# Substitutions in a minibinder against a helix-turn-helix transcriptional regulator

The target is a helix-turn-helix transcriptional regulator, possibly a single domain of it.

Target sequence: MDNRLKELRKQNGISLKKLSQKLNELYGVTVSDSQLSYYENGKRSPRNGKVWIYLATFFNVPVGYLLGYQDDQKVYDSRSSPHSQKNLDFLKDIEEVKKIKTDTLIALEFIEHICSRLSQYEVVKPDSYASDIENILDTLLDFLSDLERIEDSLTK

Starting binder sequence: MPDEDDEKRFRILIAVFDYLFDAYFEPDGEPPPGIDPEVVEFLRELFKDEEGREQLMILKRVLVRMLKLYPAPELLEYVEEKYKRYQ

Predicted complex (target, then binder):
């Protein structure tokens, strides 16, 4: 997985050892400079996902930016991409497709609820988390649309 | 292989899922400094009962199925390995 930890660390002029010390001082986490080297080179992921959150916080960037999912804090436009490659052998059972559709609808309702509640908070910071969550709605809607196409192909 | 736009969308989905998961399953930790404490409290309240946990696990199932349909084996391996104890 290609992430921006090395880039951000070097832009901030901080060694792996100093970063390890800062994470401990600011957030009380123990992450060795050897572990950080593995993470920044994409060789291993932290066992505790909070390490990525603390790193994103330390460098003052969204988690999606740190993990290499976006080039800036700009929300990704999901309407521009039908999915170009699909593994249709995975979804040959219409009952499994219907089950995945049901789960996807439940997930959509769950995420919509989160987005609705987050819109009530004026001080959501960084704003990128709210935008990332809303962007998931578009991704789930596209997935649901593809599931409907697959279901149609199976029912003939 | 998913195209570049699809891979970016999946990485964002994974990042948000990781955040929601950590907020739910590690509620005793210090809130991440980049997130408003009111948002952290909302997420903790949302997940305090069995229904919240079930919805998070449903989201995980959807994510895994999506990564199989739009083949992203490295991302799928990441998600399955990280969350295998919560199946």
């Amino acid at each position: 997985m290609d992430n921006r930890l090395k880039e951000l660390r070097k832009q901030n002029g901080i060694s792996l050892k100093k970063l390890s010390q800062k994470l401990n001082e600011l957030y009380g986490v123990t992450v060795s400079d050897s572990q950080l080297s593995y993470y920044e080179n994409g060789k291993r992921s932290p066992r505790n996902g909070k390490v990525w959150i603390y790193l994103a916080t330390f460098f003052n960037v969204p988690v999606g930016y740190l993990l290499g999912y976006q080039d800036d804090q700009k929300v990704y436009d999901s309407r521009s991409s039908p999915h170009s490659q699909k593994n249709l052998d995975f979804l040959k059972d219409i009952e499994e497709v219907k089950k995945i559709k049901t789960d996807t609808l439940i997930a959509l309702e769950f995420i919509e609820h989160i987005c609705s509640r987050l819109s009530q908070y004026e001080v959501v910071k960084p704003d990128s988390y709210a935008s990332d969550i809303e962007n998931i709605l578009d991704t789930l809607l596209d997935f649901l649309s593809d599931l409907e196409r697959i279901e149609d192909s199976l029912t003939k | 292989m998913p195209d570049e736009d699809d891979e970016k969308r999946f990485r964002i989905l994974i990042a948000v899922f990781d955040y929601l998961f950590d907020a739910y399953f590690e509620p005793d930790g210090e809130p991440p400094p980049g997130i408003d404490p009111e948002v952290v409290e909302f997420l903790r309240e949302l997940f305090k009962d069995e229904e919240g946990r079930e919805q998070l696990m449903i989201l995980k199932r959807v994510l895994v199925r999506m990564l199989k349909l739009y083949p992203a084996p490295e991302l799928l391996e990441y998600v399955e390995e990280k969350y295998k104890r919560y199946q």

Every structure and binding outcome here is a computed prediction rather than a measurement.

## E30P/F42T/L59Y

What happens when the binder takes E30P in a loop, F42T in helix 2 and L59Y in helix 3? Predicted affinity holds about steady, so the starting design stays. F42 lies against the target's R117 and Y121, whereas the smaller threonine meets L118. Y59 rests on target I111, which leucine only grazed, and position 30 stays clear of the target. Gains and losses may cancel, but their shares cannot be separated.

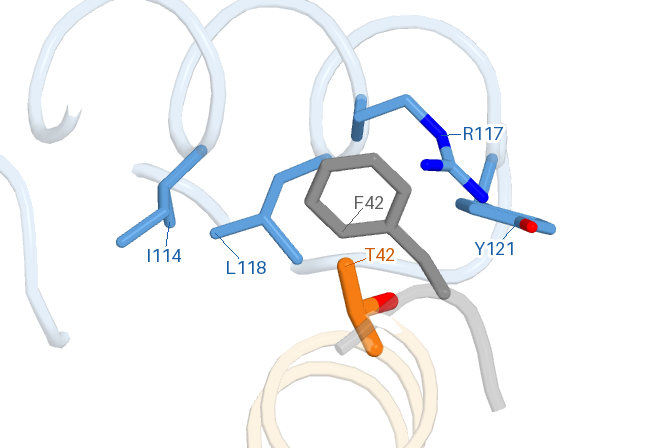
F42T beside target I114, R117, L118 and Y121, with the old side chain gray, the new one orange and the target's residues blue. Here and below, any dashes link polar atoms that lie close in one sampled model; only those that persist from model to model count as bonds in the text.

## R9Q

How does R9Q in helix 1 fare? The calculation shows no real preference, and the variant is not kept. Arginine forms a salt bridge with target D142 and hydrogen bonds to T139 and the D138 backbone, while neutral glutamine only brushes this patch. Those bonds apparently add little overall, perhaps because water competes for them.

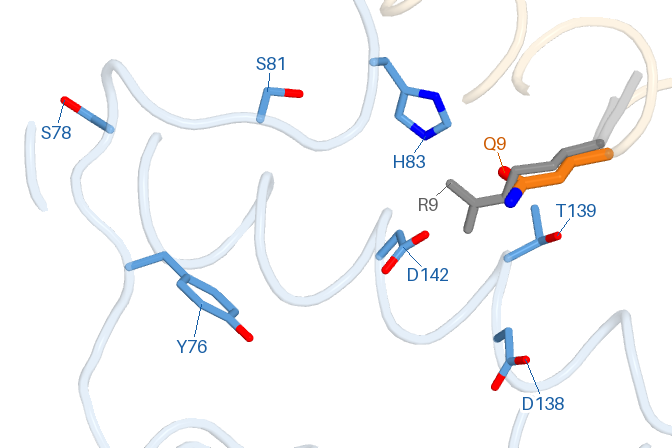
R9Q with target H83, D138, T139 and D142.

## E26D

Does E26D, which shortens an acidic loop residue, matter? Predicted affinity decreases, and the change is dropped. Neither side chain has a lasting contact with the target, yet the binder moves, losing hydrogen bonds from its D6 to target H83 and its R9 to the D138 backbone. The effect may come indirectly, through the loop's shape.

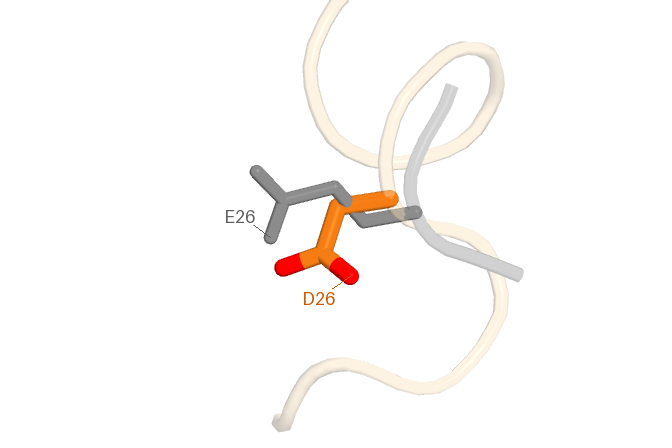
E26D, with the old binder overlaid on the new pose and no target residue near enough to draw.

## V62I

What does one extra carbon do in helix 3, with V62I? It is strongly disfavored by the calculation and is discarded. Valine nestles among the target's D103, T104 and F143, but the isoleucine variant cannot be placed reliably on the target. The site probably has no room to spare.

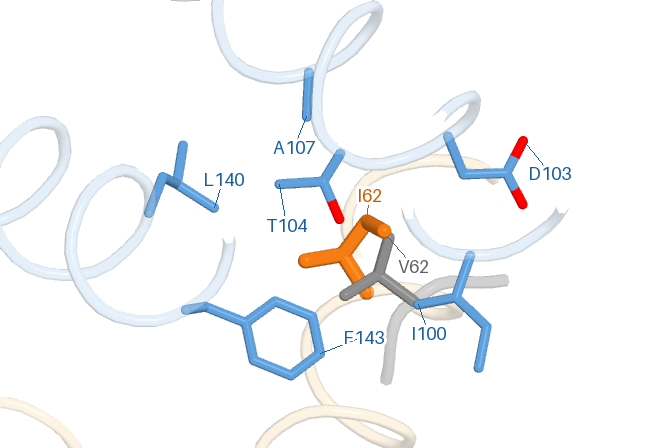
V62I among target I100, D103, T104, A107, L140 and F143.

## Y78Q

And Y78Q, in helix 4? Predicted affinity decreases, so tyrosine stays. Neither residue engages the target. The binder nevertheless resettles, gaining some contacts while its V62 parts from target T104 and its Y70 from F143. The aromatic ring may help support the binder's own fold.

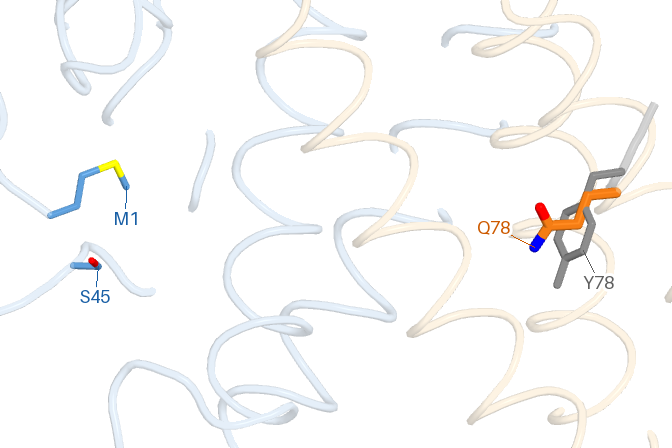
Y78Q with target M1 and S45.

## K82R

Does exchanging basic residues in helix 4, with K82R, make a difference? Predicted affinity is essentially unchanged, and lysine is retained. Both side chains remain outside the interface. The binder repositions and its D6 loses the hydrogen bond to target H83, which suggests that this bond is dispensable.

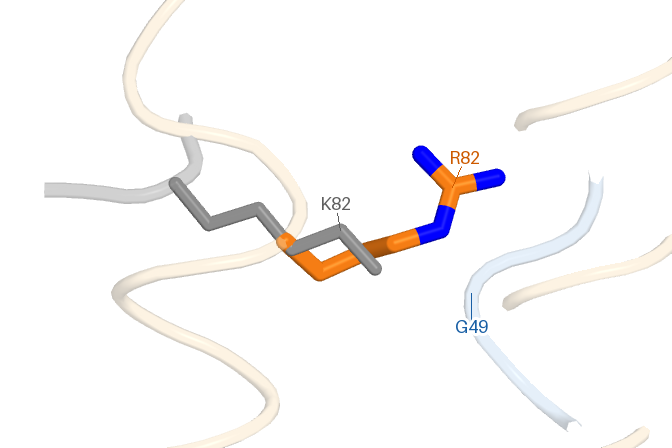
K82R with target G49.

## Q55E

What follows when Q55E adds a negative charge to helix 3? Predicted affinity increases, making this the best design so far. Glutamate has nearly the shape of glutamine and leans on the same target residue, F110. The binder adjusts its position, bringing its Y19 against target Y129. That contact may contribute, but no new salt bridge explains why the charge helps.

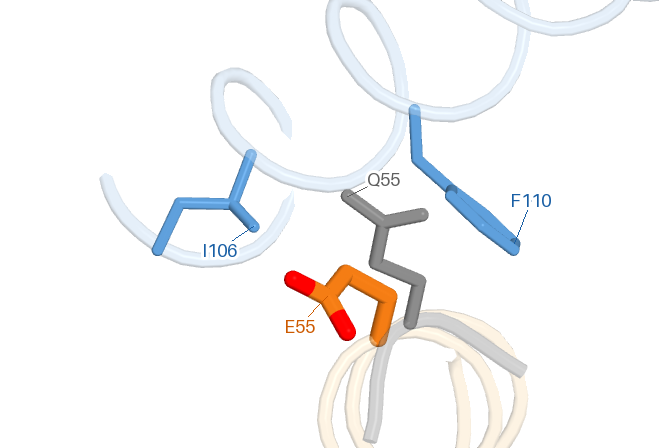
Q55E near target I106 and F110, with the old binder overlaid on the new pose.

## L46S

With E55 in place, how does L46S in helix 2 do? The calculation disfavors it heavily, and leucine stays. Leucine lies along target R117, which the short, polar serine does not reach. The binder also moves, separating its Y19 from target Y129. Position 46 seems to need enough bulk to span the gap.

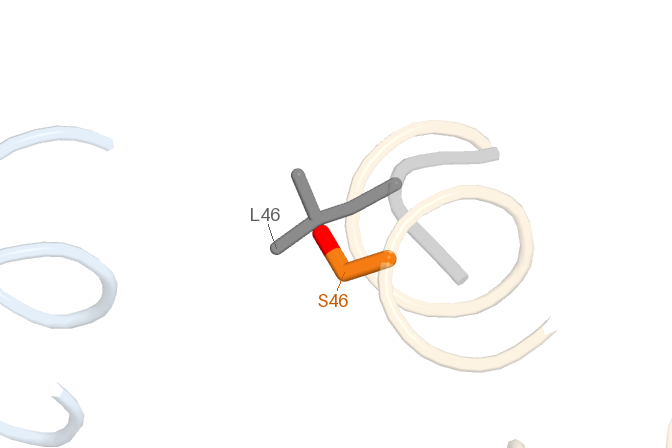
L46S, with the old binder overlaid on the new pose and no target residue within drawing range.

## Y70F

What is the effect of Y70F, which removes a hydroxyl in the loop after helix 3? Predicted affinity decreases sharply, and the variant is set aside. Tyrosine hydrogen-bonds to target D146, whereas phenylalanine cannot and keeps no firm hold on the target as the binder changes position. The hydroxyl probably anchors this end of the interface.

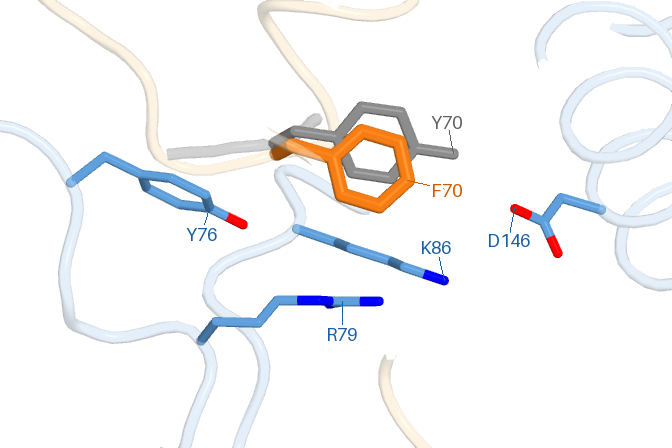
Y70F with target Y76, R79, K86 and D146, the old binder overlaid on the new pose.

## V62D

What about an acid in helix 3, with V62D? This is strongly disfavored by the calculation, so valine remains. No dependable binding arrangement emerges. Aspartate would put a charge beside the target's acidic D103 and nonpolar F143. Together with V62I, this suggests a site selective for both size and hydrophobicity.

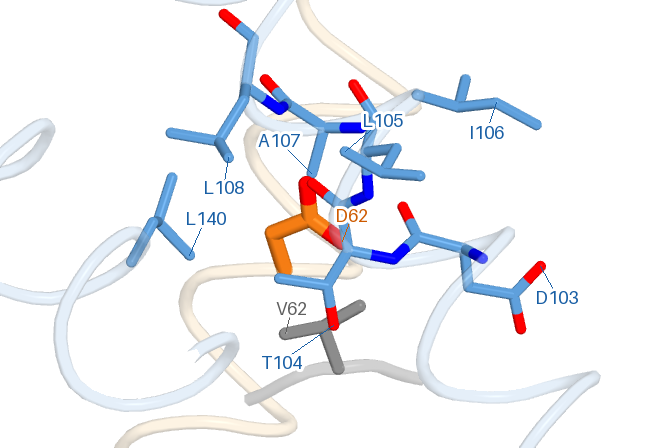
V62D near target D103, T104, A107 and L140, with the variant overlaid on the earlier design's pose.

## E55Y

How does an aromatic ring fare in helix 3, with E55Y? Predicted affinity decreases, and glutamate is kept. Tyrosine touches target I106 as well as F110, but the binder's Y19 loses target Y129. Both glutamine and tyrosine at 55 go without that distant contact, so the overall seating may matter more than extra local packing.

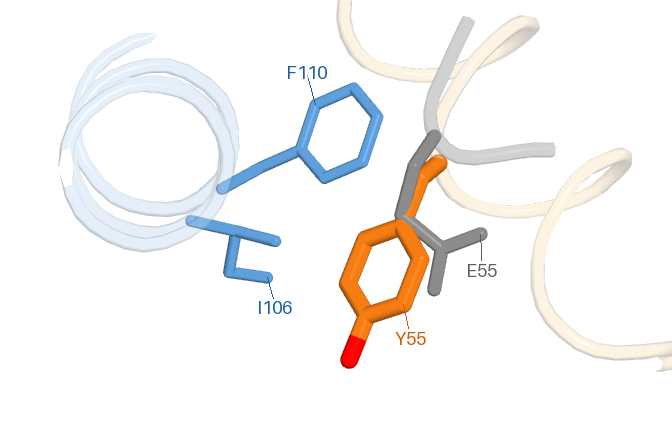
E55Y beside target I106 and F110.

## L76I

Does moving a side-chain branch in helix 4, with L76I, register? Predicted affinity decreases steeply, and the substitution is dropped. Neither isomer holds onto the target, but the binder settles differently: its R9 loses hydrogen bonds to target D138 and T139, and its L46 leaves R117. Isoleucine, branched close to the backbone, may disturb how the binder's helices fit together.

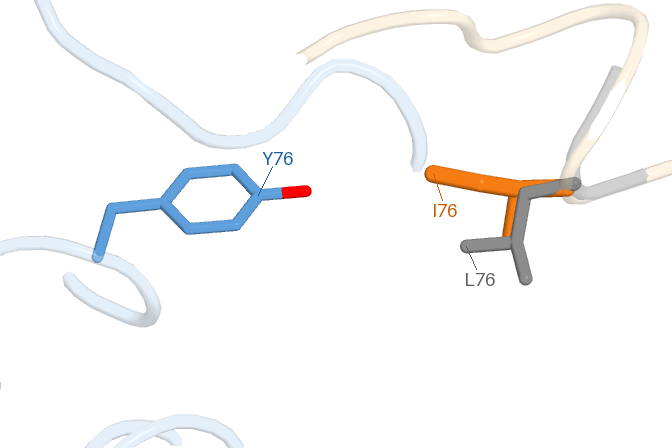
Binder L76I with the target's Y76, the old binder overlaid on the new pose.

## V39Y/L59I/R61L

What comes of V39Y in helix 2 together with L59I and R61L in helix 3? The calculation strongly disfavors the set, and none is kept. Beforehand, V39 skims target V123, L59 skims A107 and I111, and R61 forms a salt bridge with D103. Afterwards, the binder's placement is uncertain. Crowding or the missing salt bridge could be responsible, but no single substitution can be blamed.

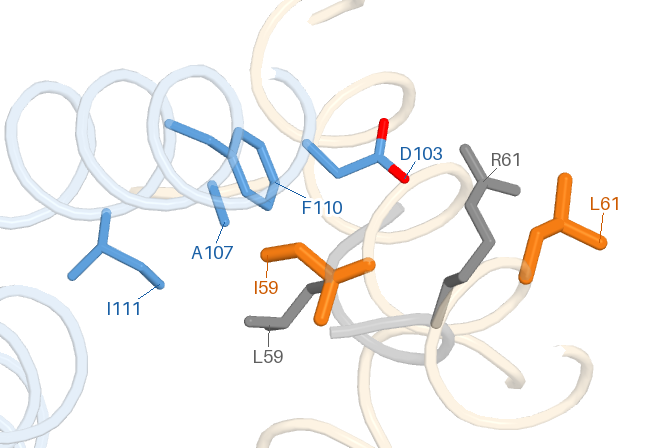
L59I and R61L near target D103, A107, F110 and I111, with the variant overlaid on the earlier design's pose.

## L46Y

How does L46Y in helix 2 turn out? It is favored by the calculation and joins E55 in the best design so far. Tyrosine keeps leucine's contact with target R117, extends to I114 and H113, and hydrogen-bonds to H113. With serine, leucine and tyrosine ranked in that rising order, the site appears to reward a large side chain, and the polar tip may add to the gain.

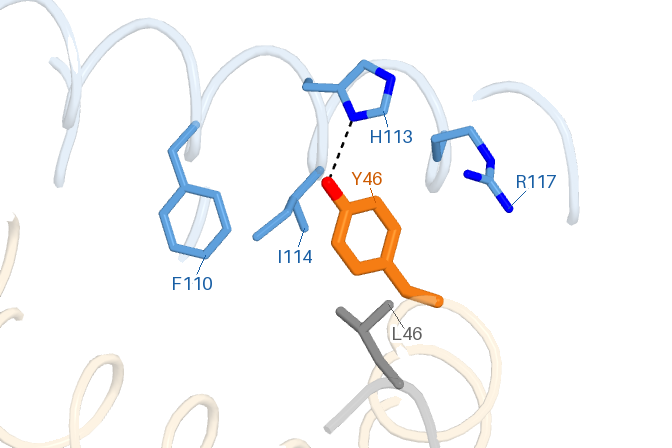
L46Y with target F110, H113, I114 and R117.

## I12M

What does the more flexible side chain of I12M do in helix 1? Predicted affinity hardly moves, so isoleucine stays. Both residues rest against target D132, while elsewhere the binder's L69 loses touch with target F90. Swapping nonpolar groups beside an acid probably offers nothing new.

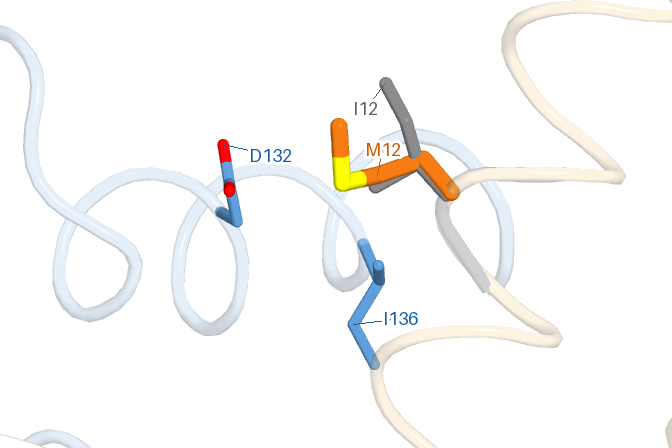
I12M with target D132 and I136.

## L13A

What if L13A trims the next residue in helix 1? The calculation is indifferent, and leucine is retained. Alanine still touches target I136, and the binder's L59 now meets target L140. Leucine's full bulk seems unnecessary as long as a nonpolar contact survives.

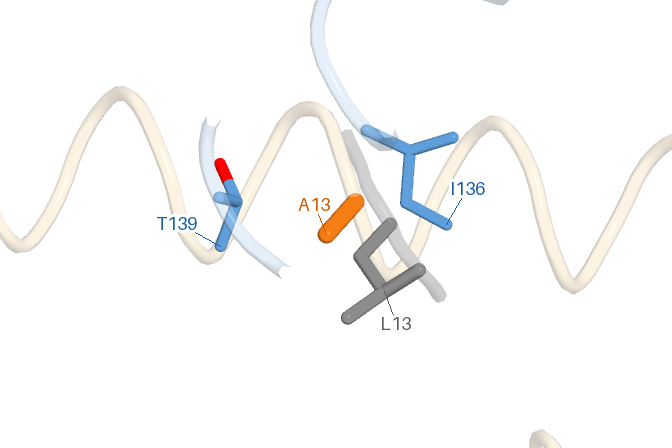
L13A with target I136 and T139.

## I12R/Y19V/D36E

How do I12R and Y19V in helix 1 fare alongside D36E in a loop? Predicted affinity increases, and all three enter the best design so far. Position 12 moves from target D132 to N135 and I136, with no salt bridge seen. V19 preserves the contact with target Y129. Where D36 only grazed target S128, the longer E36 lies against it and hydrogen-bonds to the Y129 backbone. Any of these could contribute, since none is tested alone.

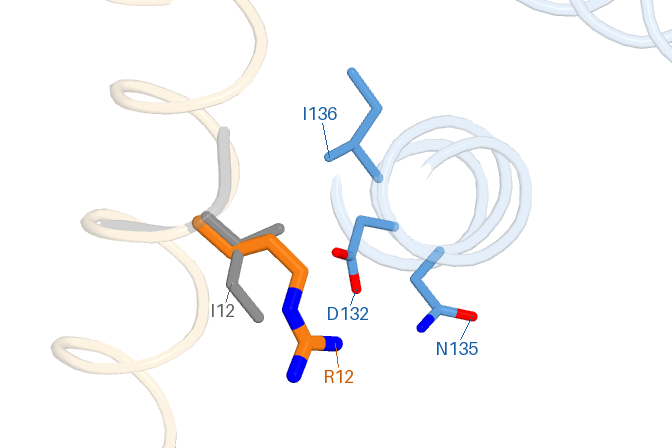
I12R with target D132, N135 and I136, the old binder overlaid on the new pose.

## L13K

What does a positive charge do in helix 1, with L13K? Predicted affinity decreases markedly, and the variant is not adopted. Lysine gives up leucine's contact with target I136 and only brushes T139. The binder is displaced, and its R9, L20 and V39 part from target D142, I114 and Y129, respectively. Since alanine is tolerated, the likely problem is a long, charged side chain at a nonpolar spot.

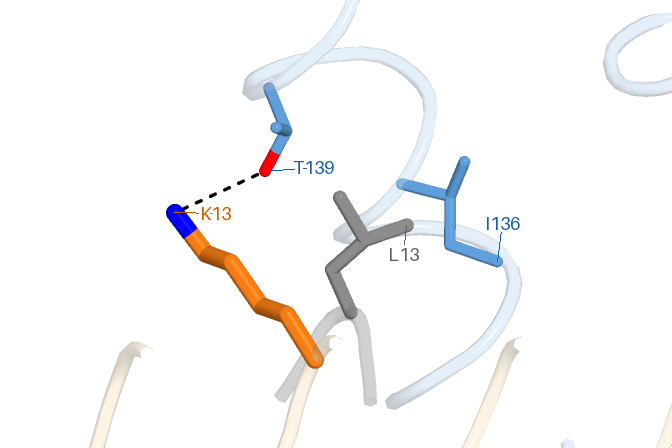
L13K with target I136 and T139.

## I12R/Y19V/D36E/L46Y/Q55E

Which design leads overall? It carries these five substitutions, and its predicted affinity is far higher than the starting design's, with a confidently modelled interface.

Final binder sequence: MPDEDDEKRFRRLIAVFDVLFDAYFEPDGEPPPGIEPEVVEFLREYFKDEEGREELMILKRVLVRMLKLYPAPELLEYVEEKYKRYQ

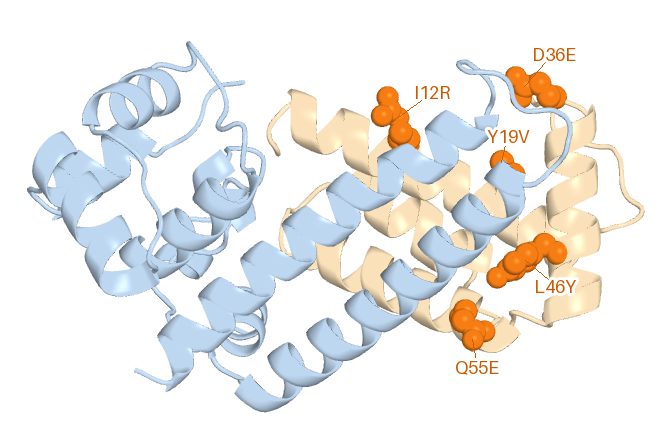
The whole final complex, with the target pale blue, the binder pale orange and side chains that differ from the start as orange spheres.

So what does this target want from a binder? The predictions favor nonpolar packing along its helices, supported by well-placed hydrogen bonds. The clearest preferences are a compact valine at binder position 62 against target D103 and F143, a tyrosine at 70 reaching D146, and a tyrosine at 46 spanning H113, I114 and R117. Position 13 suits a nonpolar residue against I136, even a small one. At 55, beside F110, glutamate is favored over glutamine and tyrosine, while R12, V19 and E36 are supported only as a set.

In the model, binder F47 and L56 also cover target F110, and M66 and L69 cover F143, though none is varied. The binder's R9 can give way to glutamine with little predicted change, while the salt bridge from its R61 to target D103 is never tested alone.

The predictions argue against extra bulk or an acid at binder position 62, lysine at 13, serine at 46 and removal of the hydroxyl at 70. They also favor keeping the binder's E26, L76 and Y78, where substitutions lower predicted affinity even without direct contact with the target.